Nanobody substitutions at a helical surface of a VapC family toxin

The site posed a mixed chemical problem: a tryptophan, several leucines and small helical residues formed a nonpolar patch, bordered by acidic side chains and exposed backbone. A binder had to cover the nonpolar surface without leaving nearby polar groups unpaired. The target was a VapC family toxin of a type II toxin-antitoxin system from Actinomycetes. All structures and binding effects were computed rather than measured and may be mistaken.

Target sequence: MTALVIEASVLVSLWLDLGDSPTISRRLEGTTLHAADHLFVEAVNVLRRRRNTGHLDRAAAETAFAGVTAAPIRRWPFALVSERMRELGPDVSTCDPAYVARAERLRAPLLTRDVKLSRVPGMRCDIEIC

Starting nanobody, numbered sequentially along the chain: QVQLVESGGGLVQPGGRLRLSCAASGFTGGFYEVQWYRQSPGTERELVAAINMFTGRTDYGDSVKGRFTISRDNAKTTVYLEMNSLKPEDTATYYCSAYLYSRRYWGRGTQVTVSS

The two are predicted to dock like this:
Amino acid sequence: MTALVIEASVLVSLWLDLGDSPTISRRLEGTTLHAADHLFVEAVNVLRRRRNTGHLDRAAAETAFAGVTAAPIRRWPFALVSERMRELGPDVSTCDPAYVARAERLRAPLLTRDVKLSRVPGMRCDIEIC
Amino acid sequence: QVQLVESGGGLVQPGGRLRLSCAASGFTGGFYEVQWYRQSPGTERELVAAINMFTGRTDYGDSVKGRFTISRDNAKTTVYLEMNSLKPEDTATYYCSAYLYSRRYWGRGTQVTVSS
Repeated sequence: MTALVIEASVLVSLWLDLGDSPTISRRLEGTTLHAADHLFVEAVNVLRRRRNTGHLDRAAAETAFAGVTAAPIRRWPFALVSERMRELGPDVSTCDPAYVARAERLRAPLLTRDVKLSRVPGMRCDIEIC
Repeated sequence: QVQLVESGGGLVQPGGRLRLSCAASGFTGGFYEVQWYRQSPGTERELVAAINMFTGRTDYGDSVKGRFTISRDNAKTTVYLEMNSLKPEDTATYYCSAYLYSRRYWGRGTQVTVSS
């Protein structure tokens, strides 16, 4: 089993079909999933906003809320990565540095939808774009 | 315990029709993608059809386009494969598959035999 760090946007994309969900699903297969501590807060807020603005019907939202909350994702306390988060420069401004710091600590790839992150120097983990 | 249970297979004449069902249970949050695969002895499993459970977007293998239709029920717990204009080449064990997070689940399969 290989470790993989995912952002909230990747998790939410599975239910909202915002990216290539079949390709994302294949990439997740056989991995142990890790994330920053606040993953579920972020994911639930995305789903809540889409429901509240009419872009996600109520029944679909309830299914997605349940699925996100039940996700078997290892979340890591903020304190374990806080120093590295502060060291990461402005080039990581569009991605939550907690996810980067987590991936570096685990020596695991970070799966992200942020293309710019793949061009940032000084990263100590592999960045995979989906 | 996540379970996928296929049903609806059988023996049918060329040109005939069958409807397969895949019932899913034992999970929270629903599968976001369900697929049908098929396999004949001595071959690799072949993707037949896929459906996104939330948007309804479908995809089909080239050999079945226009003849097979994948759909889902309103409760999003059962996925169907309507098979029309069946040919002997469609003879195979048909498997339901679904992704949930980092795991892929398979049913036991249901046999479809098309012969005169």

The starting design was the first lead, and each variant was built on and compared with the current lead. All substitutions were in the nanobody.

L100Y, in CDR3, left predicted binding about unchanged and was not kept. Leu100 had made no consistent contact with the target, whereas the tyrosine reached target Pro72. Aromatic rings sit well against proline, but this contact alone apparently added little.

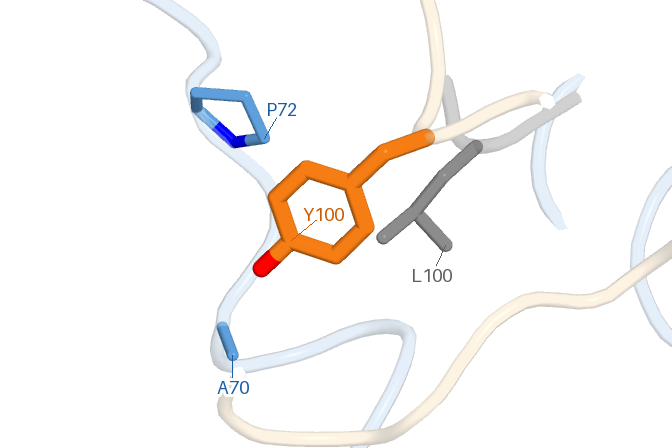
L100Y near target Ala70 and Pro72, with the old side chain gray, the new one orange and target residues blue. These views use one predicted model apiece and draw its polar contacts as dashes; some don't hold up in repeat predictions, and the text doesn't count them.

S102R gave a poorer predicted binder. Ser102 in CDR3 had lain against target Leu33 and hydrogen-bonded to the backbone of target Gly30 and Thr31. The variant could not be placed reliably, so its contacts were unknown; a long, charged side chain may have been hard to accommodate in the starting interface.

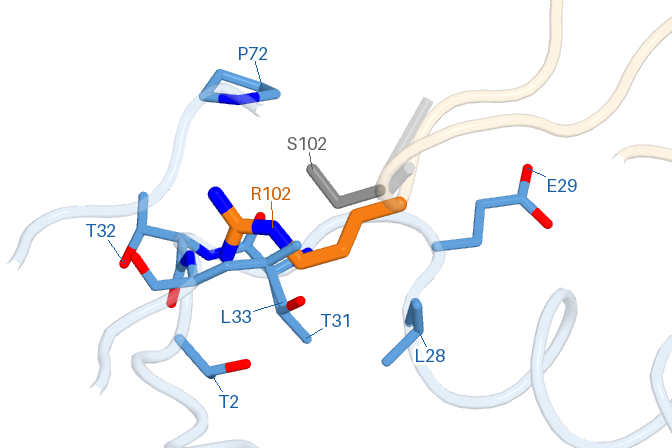
S102R, laid onto the earlier design's pose, near target Leu28, Thr31 and Leu33.

Y101V was predicted to weaken binding. Tyr101 in CDR3 had rested against target Trp15, Ala71 and Pro72 and hydrogen-bonded to the Gly67 backbone. No dependable pose emerged with valine, which is shorter and has no hydroxyl, suggesting that the starting design relied on the tyrosine.

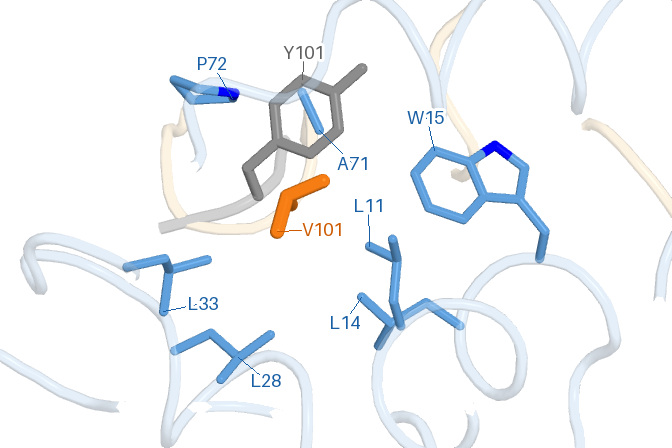
Y101V among target Leu14, Trp15, Ala71 and Pro72.

T28I, in CDR1, ranked lower. Thr28 had touched target Ala70, a seemingly reasonable neighbor for isoleucine. The variant's position was uncertain, and the contacts did not explain the result.

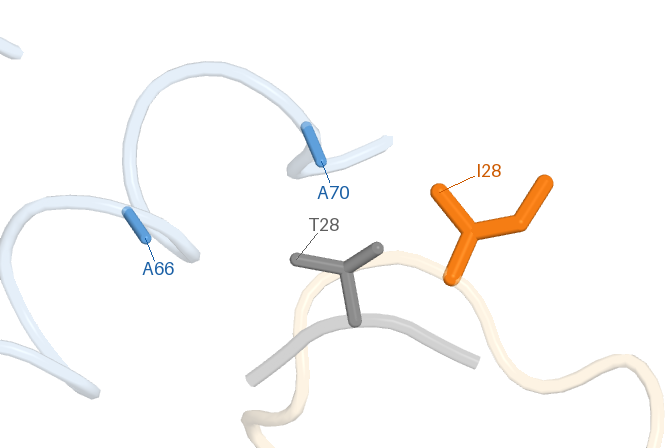
T28I beside target Ala66 and Ala70.

The predicted effect of Y32A was negative. The CDR1 tyrosine had covered target Leu14 and Trp15. The variant had no settled binding mode, but a methyl group would probably leave much of that surface bare.

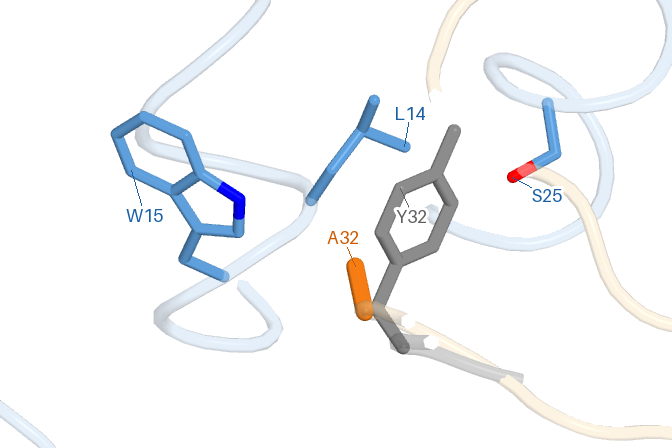
Y32A near target Leu14, Trp15 and Ser25.

G30P/Y99S/Y101F was expected to be a weaker binder. Nanobody Gly30 had only grazed target Trp15 and Thr63, while Tyr99 had met Ser25, Arg26 and Glu29, hydrogen-bonding to the last. The substitutions restricted the CDR1 backbone, shortened residue 99 and removed the hydroxyl of residue 101. Without a trustworthy pose, none could be singled out.

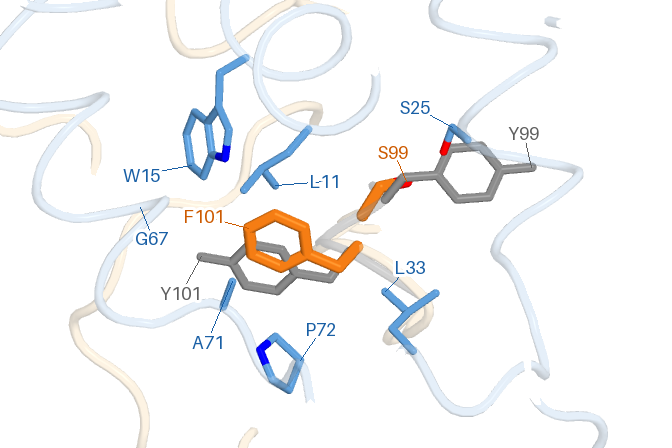
Y101F and Y99S with target Trp15, Ser25, Gly67 and Pro72.

Y101E also ranked lower. Glutamate replaced the ring that had lain between target Trp15 and Pro72, and the new arrangement was unresolved. A carboxylate would plausibly be costly to bury there and could not donate a hydrogen bond to the Gly67 carbonyl.

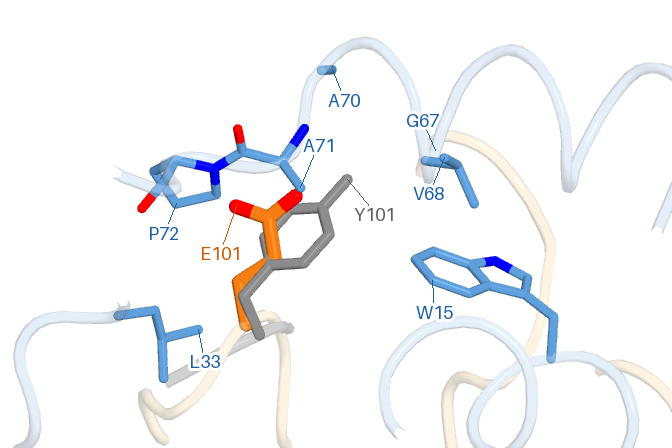
Y101E, laid onto the earlier design's pose, near target Trp15, Gly67 and Pro72.

G30S/Y32L/F54Y was a poorer predicted binder. Phe54 in CDR2 had occupied a largely nonpolar surface formed by target Trp15, Ala60, Thr63 and Ala64. An added hydroxyl there, or loss of the ring at position 32, might have been unfavorable, but the placement was too uncertain to tell.

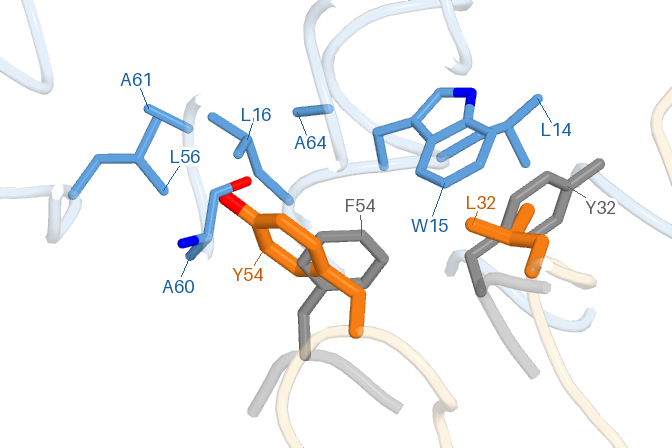
F54Y and Y32L near target Leu14, Trp15, Ala60 and Ala64.

For G30S/S102R, the predicted effect was negative. Again no reliable complex was obtained. S102R had already ranked lower alone, and serine at nanobody position 30 did not rescue it.

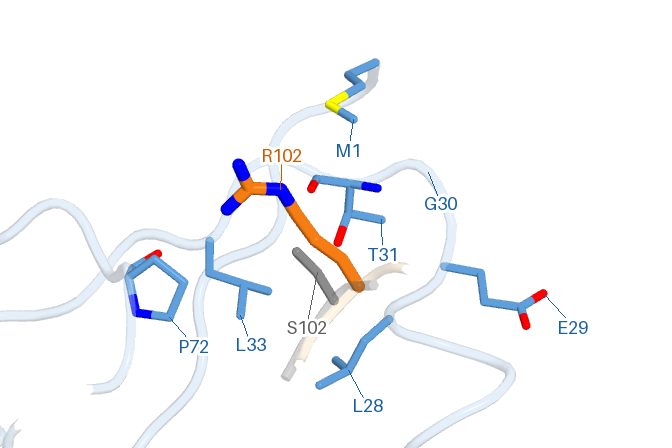
S102R near target Leu28, Gly30, Thr31 and Leu33.

G30I/Y32H/L100Y was a far better predicted binder and became the current lead. Ile30 settled against target Thr63, which glycine had scarcely reached. His32 kept the Leu14 contact but not the one with Trp15, and Tyr100 met Pro72 and hydrogen-bonded to the Ala70 backbone. Nanobody Tyr101 gained contacts with target Leu14 and Leu33, while Tyr99 lost its hydrogen bond to Glu29. Fuller coverage of the nonpolar patch was a likely explanation. L100Y had been neutral alone, pointing to the CDR1 substitutions or to the combination.

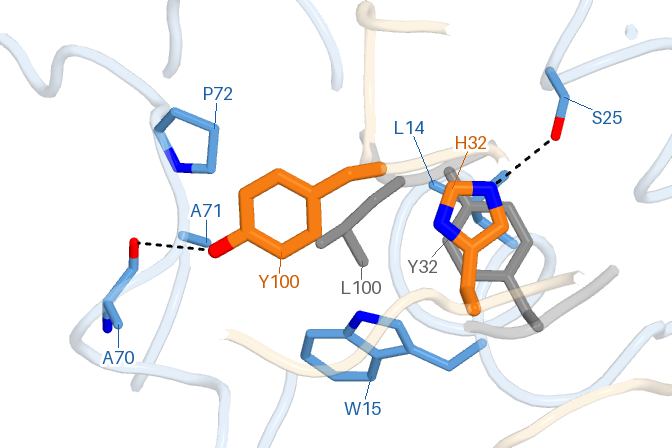
Y32H and L100Y with target Leu14, Trp15, Ala70 and Pro72.

E33P/Y99H/S102N was predicted to weaken binding. Nanobody position 33 remained marginal, brushing target Ser25 instead of Pro22, and His99 kept the Ser25 contact while adding a hydrogen bond to Glu29. Asn102 retained the Leu28, Leu33 and Thr31 interactions but lost the backbone pairing with target Gly30. Tyr101 also drew away from target Leu14 and Leu33, so a less well seated CDR3 may have outweighed the new bond.

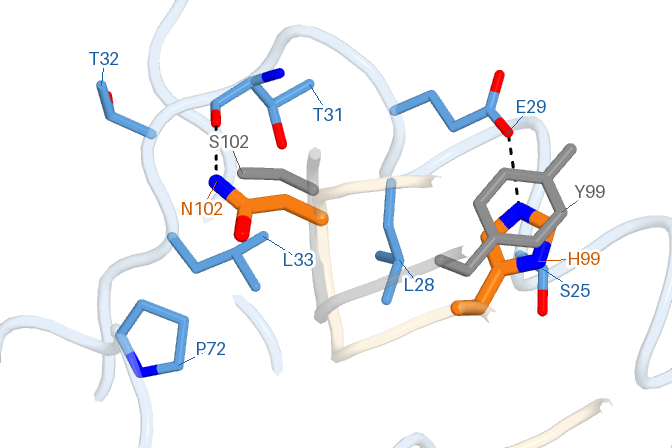
S102N and Y99H near target Ser25, Glu29, Thr31 and Leu33.

N52H, in CDR2, was predicted to strengthen binding and was carried forward. In the current lead, Asn52 had hydrogen-bonded to the backbone of target Trp15; histidine bonded to the Leu14 backbone instead and lay against Asp17. Elsewhere, His32 gained a hydrogen bond to target Trp15, and Tyr99 and Arg104 formed a hydrogen bond and a salt bridge, respectively, with Glu29, although Tyr101 lost Leu33. The imidazole, both flat and polar, appeared to suit this border between nonpolar and acidic surface.

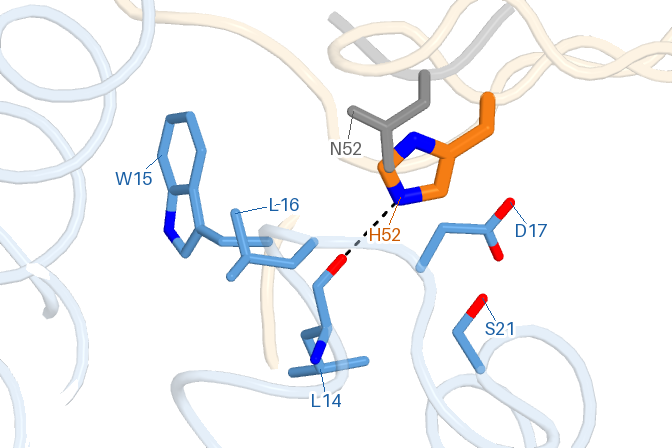
N52H beside target Leu14, Trp15 and Asp17.

F54L/Y99S ranked higher and became the current lead. Leu54 kept target Trp15, Ala60 and Thr63 but gave up the contacts phenylalanine had made with Leu16, Leu56 and Ala64. Ser99 only skimmed target Ser25, relinquishing Arg26 and Glu29. Meanwhile, Tyr100 reached target Trp15 and Tyr101 regained Leu33. The smaller side chains may have let CDR3 settle more closely, although their separate contributions were unknown.

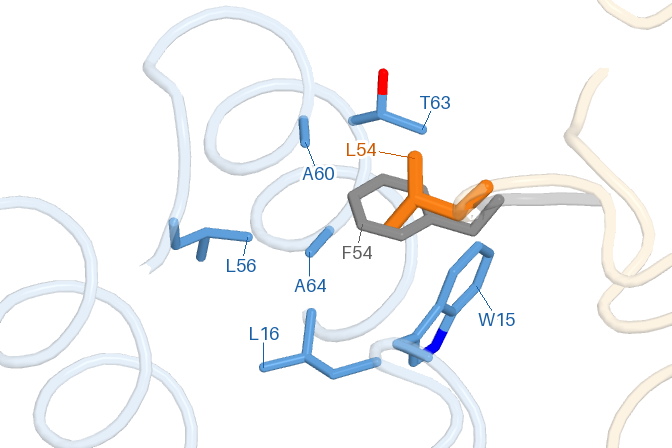
F54L among target Trp15, Ala60, Thr63 and Ala64.

Y101V/S102R was expected to be a weaker binder. Val101 kept most of the tyrosine's nonpolar neighbors but lost target Leu33 and the hydrogen bonds to Trp15 and Gly67. Arg102 preserved the backbone pairing with target Gly30 but not the bond to Thr31, and His32 no longer bonded to Trp15. New hydrogen bonds from Thr55 to target Asp17 and from Tyr100 to the Ala70 backbone apparently did not compensate.

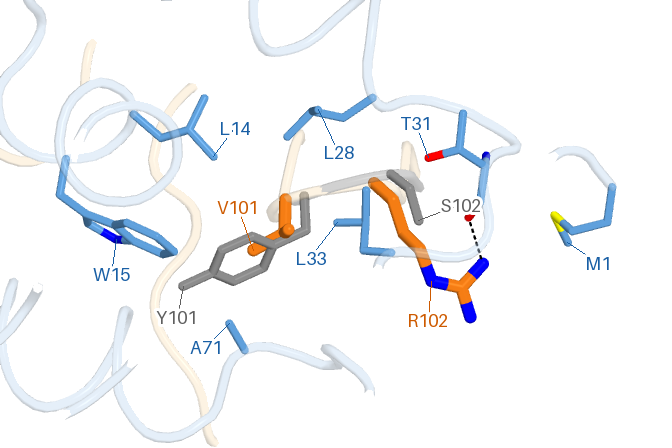
Y101V and S102R near target Trp15, Thr31, Leu33 and Ala71.

R57Q/Y101W/S102G was a much poorer predicted binder. Gln57 in CDR2 lost the salt bridge that arginine had made with target Asp17, and Thr55 lost contact with the same residue. Trp101 covered the tyrosine's nonpolar neighbors without its hydrogen bonds, while Gly102 kept only the backbone pairing with target Gly30, leaving Leu28 and Leu33. His32 and Tyr100 also lost interactions with target Trp15. The large drop probably reflected several of these losses together.

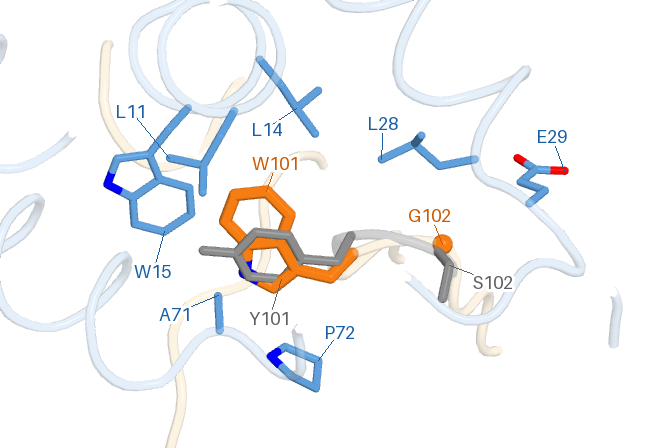
Y101W and S102G with target Leu14, Trp15, Leu28 and Pro72.

H52R/Y101V/S102R ranked lower. Arg52 exchanged the histidine's Leu14 backbone bond and Trp15 contact for a salt bridge with target Asp17, against which Arg57 no longer packed. Val101 lost target Leu14, Leu33 and the tyrosine's hydrogen bonds, and Arg102 lost the Thr31 bond. Tyr100 picked up backbone bonds to target Gly67 and Ala70, but the paired CDR3 substitutions remained unfavorable.

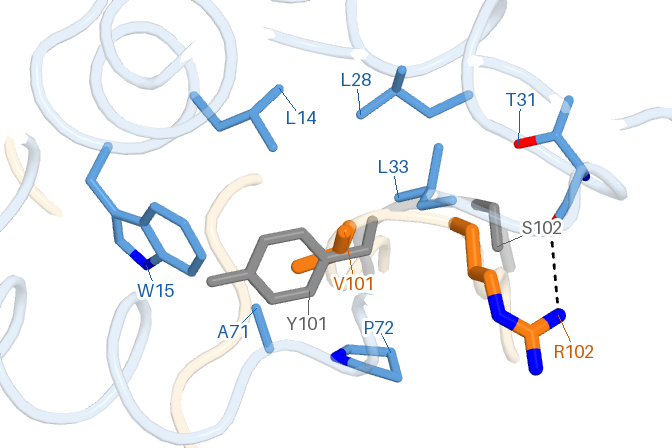
Y101V and S102R near target Leu14, Trp15, Leu28 and Thr31.

H52R/Y101V ranked about level with the current lead and was not adopted. Arg52 touched target Asp17 without a salt bridge, and Val101 retained Leu11, Leu14, Trp15, Ala71 and Pro72. The hydrogen bonds of Tyr101 disappeared, as did those from His32 to target Trp15 and from Ser102 to Thr31. New interactions may have offset this: the Ile30 backbone bonded to target Trp15, Thr55 bonded to Asp17, and Glu33 formed a salt bridge with Arg26. Comparison with the preceding variant implicated S102R as a liability alongside Val101.

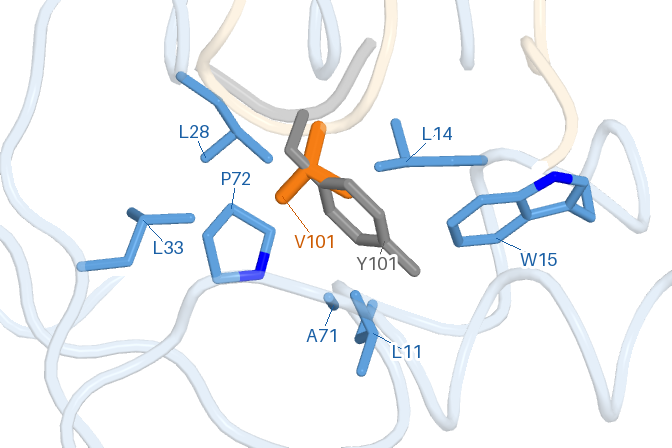
Y101V among target Leu11, Leu14, Trp15 and Pro72.

H52R/M53L/S102R had no clear predicted effect and was not retained. Arg52 formed a salt bridge with target Asp17 and reached Pro22, while position 53 stayed off the interface with either residue. Arg102 kept only the backbone pairing with target Gly30, and His32 lost its bond to Trp15. Arginine at 102 was thus tolerated here, perhaps because Tyr101 remained and Arg52 supplied a compensating interaction.

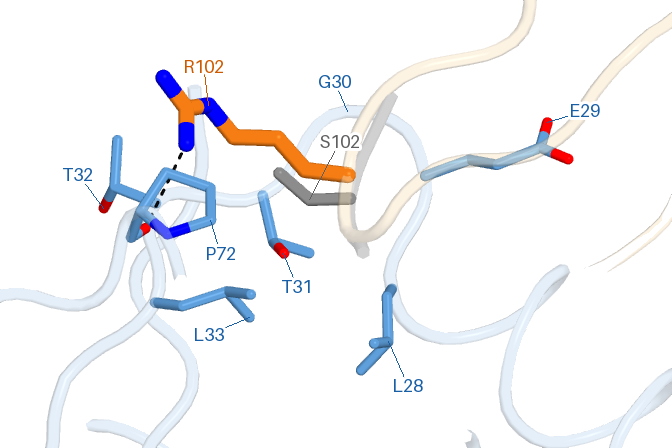
S102R near target Leu28, Gly30, Thr31 and Leu33.

The best design overall carried G30I/Y32H/N52H/F54L/Y99S/L100Y. It was a far better predicted binder than the starting nanobody, although its interface was modelled with only moderate confidence.

Final sequence: QVQLVESGGGLVQPGGRLRLSCAASGFTGIFHEVQWYRQSPGTERELVAAIHMLTGRTDYGDSVKGRFTISRDNAKTTVYLEMNSLKPEDTATYYCSASYYSRRYWGRGTQVTVSS

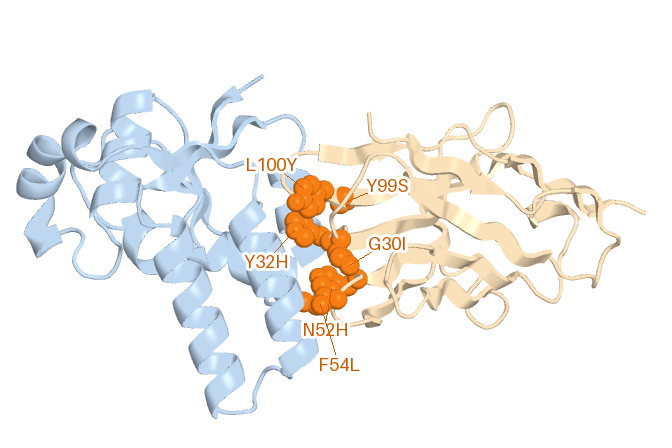
The whole final complex, with the target pale blue, the nanobody pale orange and side chains that differ from the start as orange spheres.

Overall, the predictions favored surrounding target Trp15 with aliphatic side chains at nanobody positions 30 and 54, histidines able to hydrogen-bond at 32 and 52, and tyrosines at 100 and 101. Tyr101 made the broadest contact, spanning the nonpolar patch and bonding to the Gly67 backbone. Serine at 102 suited the backbone of target Gly30 and Thr31, and position 99 did not need to be large. At the acidic borders, the best design paired Arg57 with target Asp17 and Arg104 with Glu29, although neither pairing was tested alone. The predictions argued against alanine at 32, isoleucine at 28, an acidic residue at 101, and replacing Tyr101 and Ser102 together; valine at 101 or arginine at 102 was at best neutral, and only in the improved design with Arg52 present.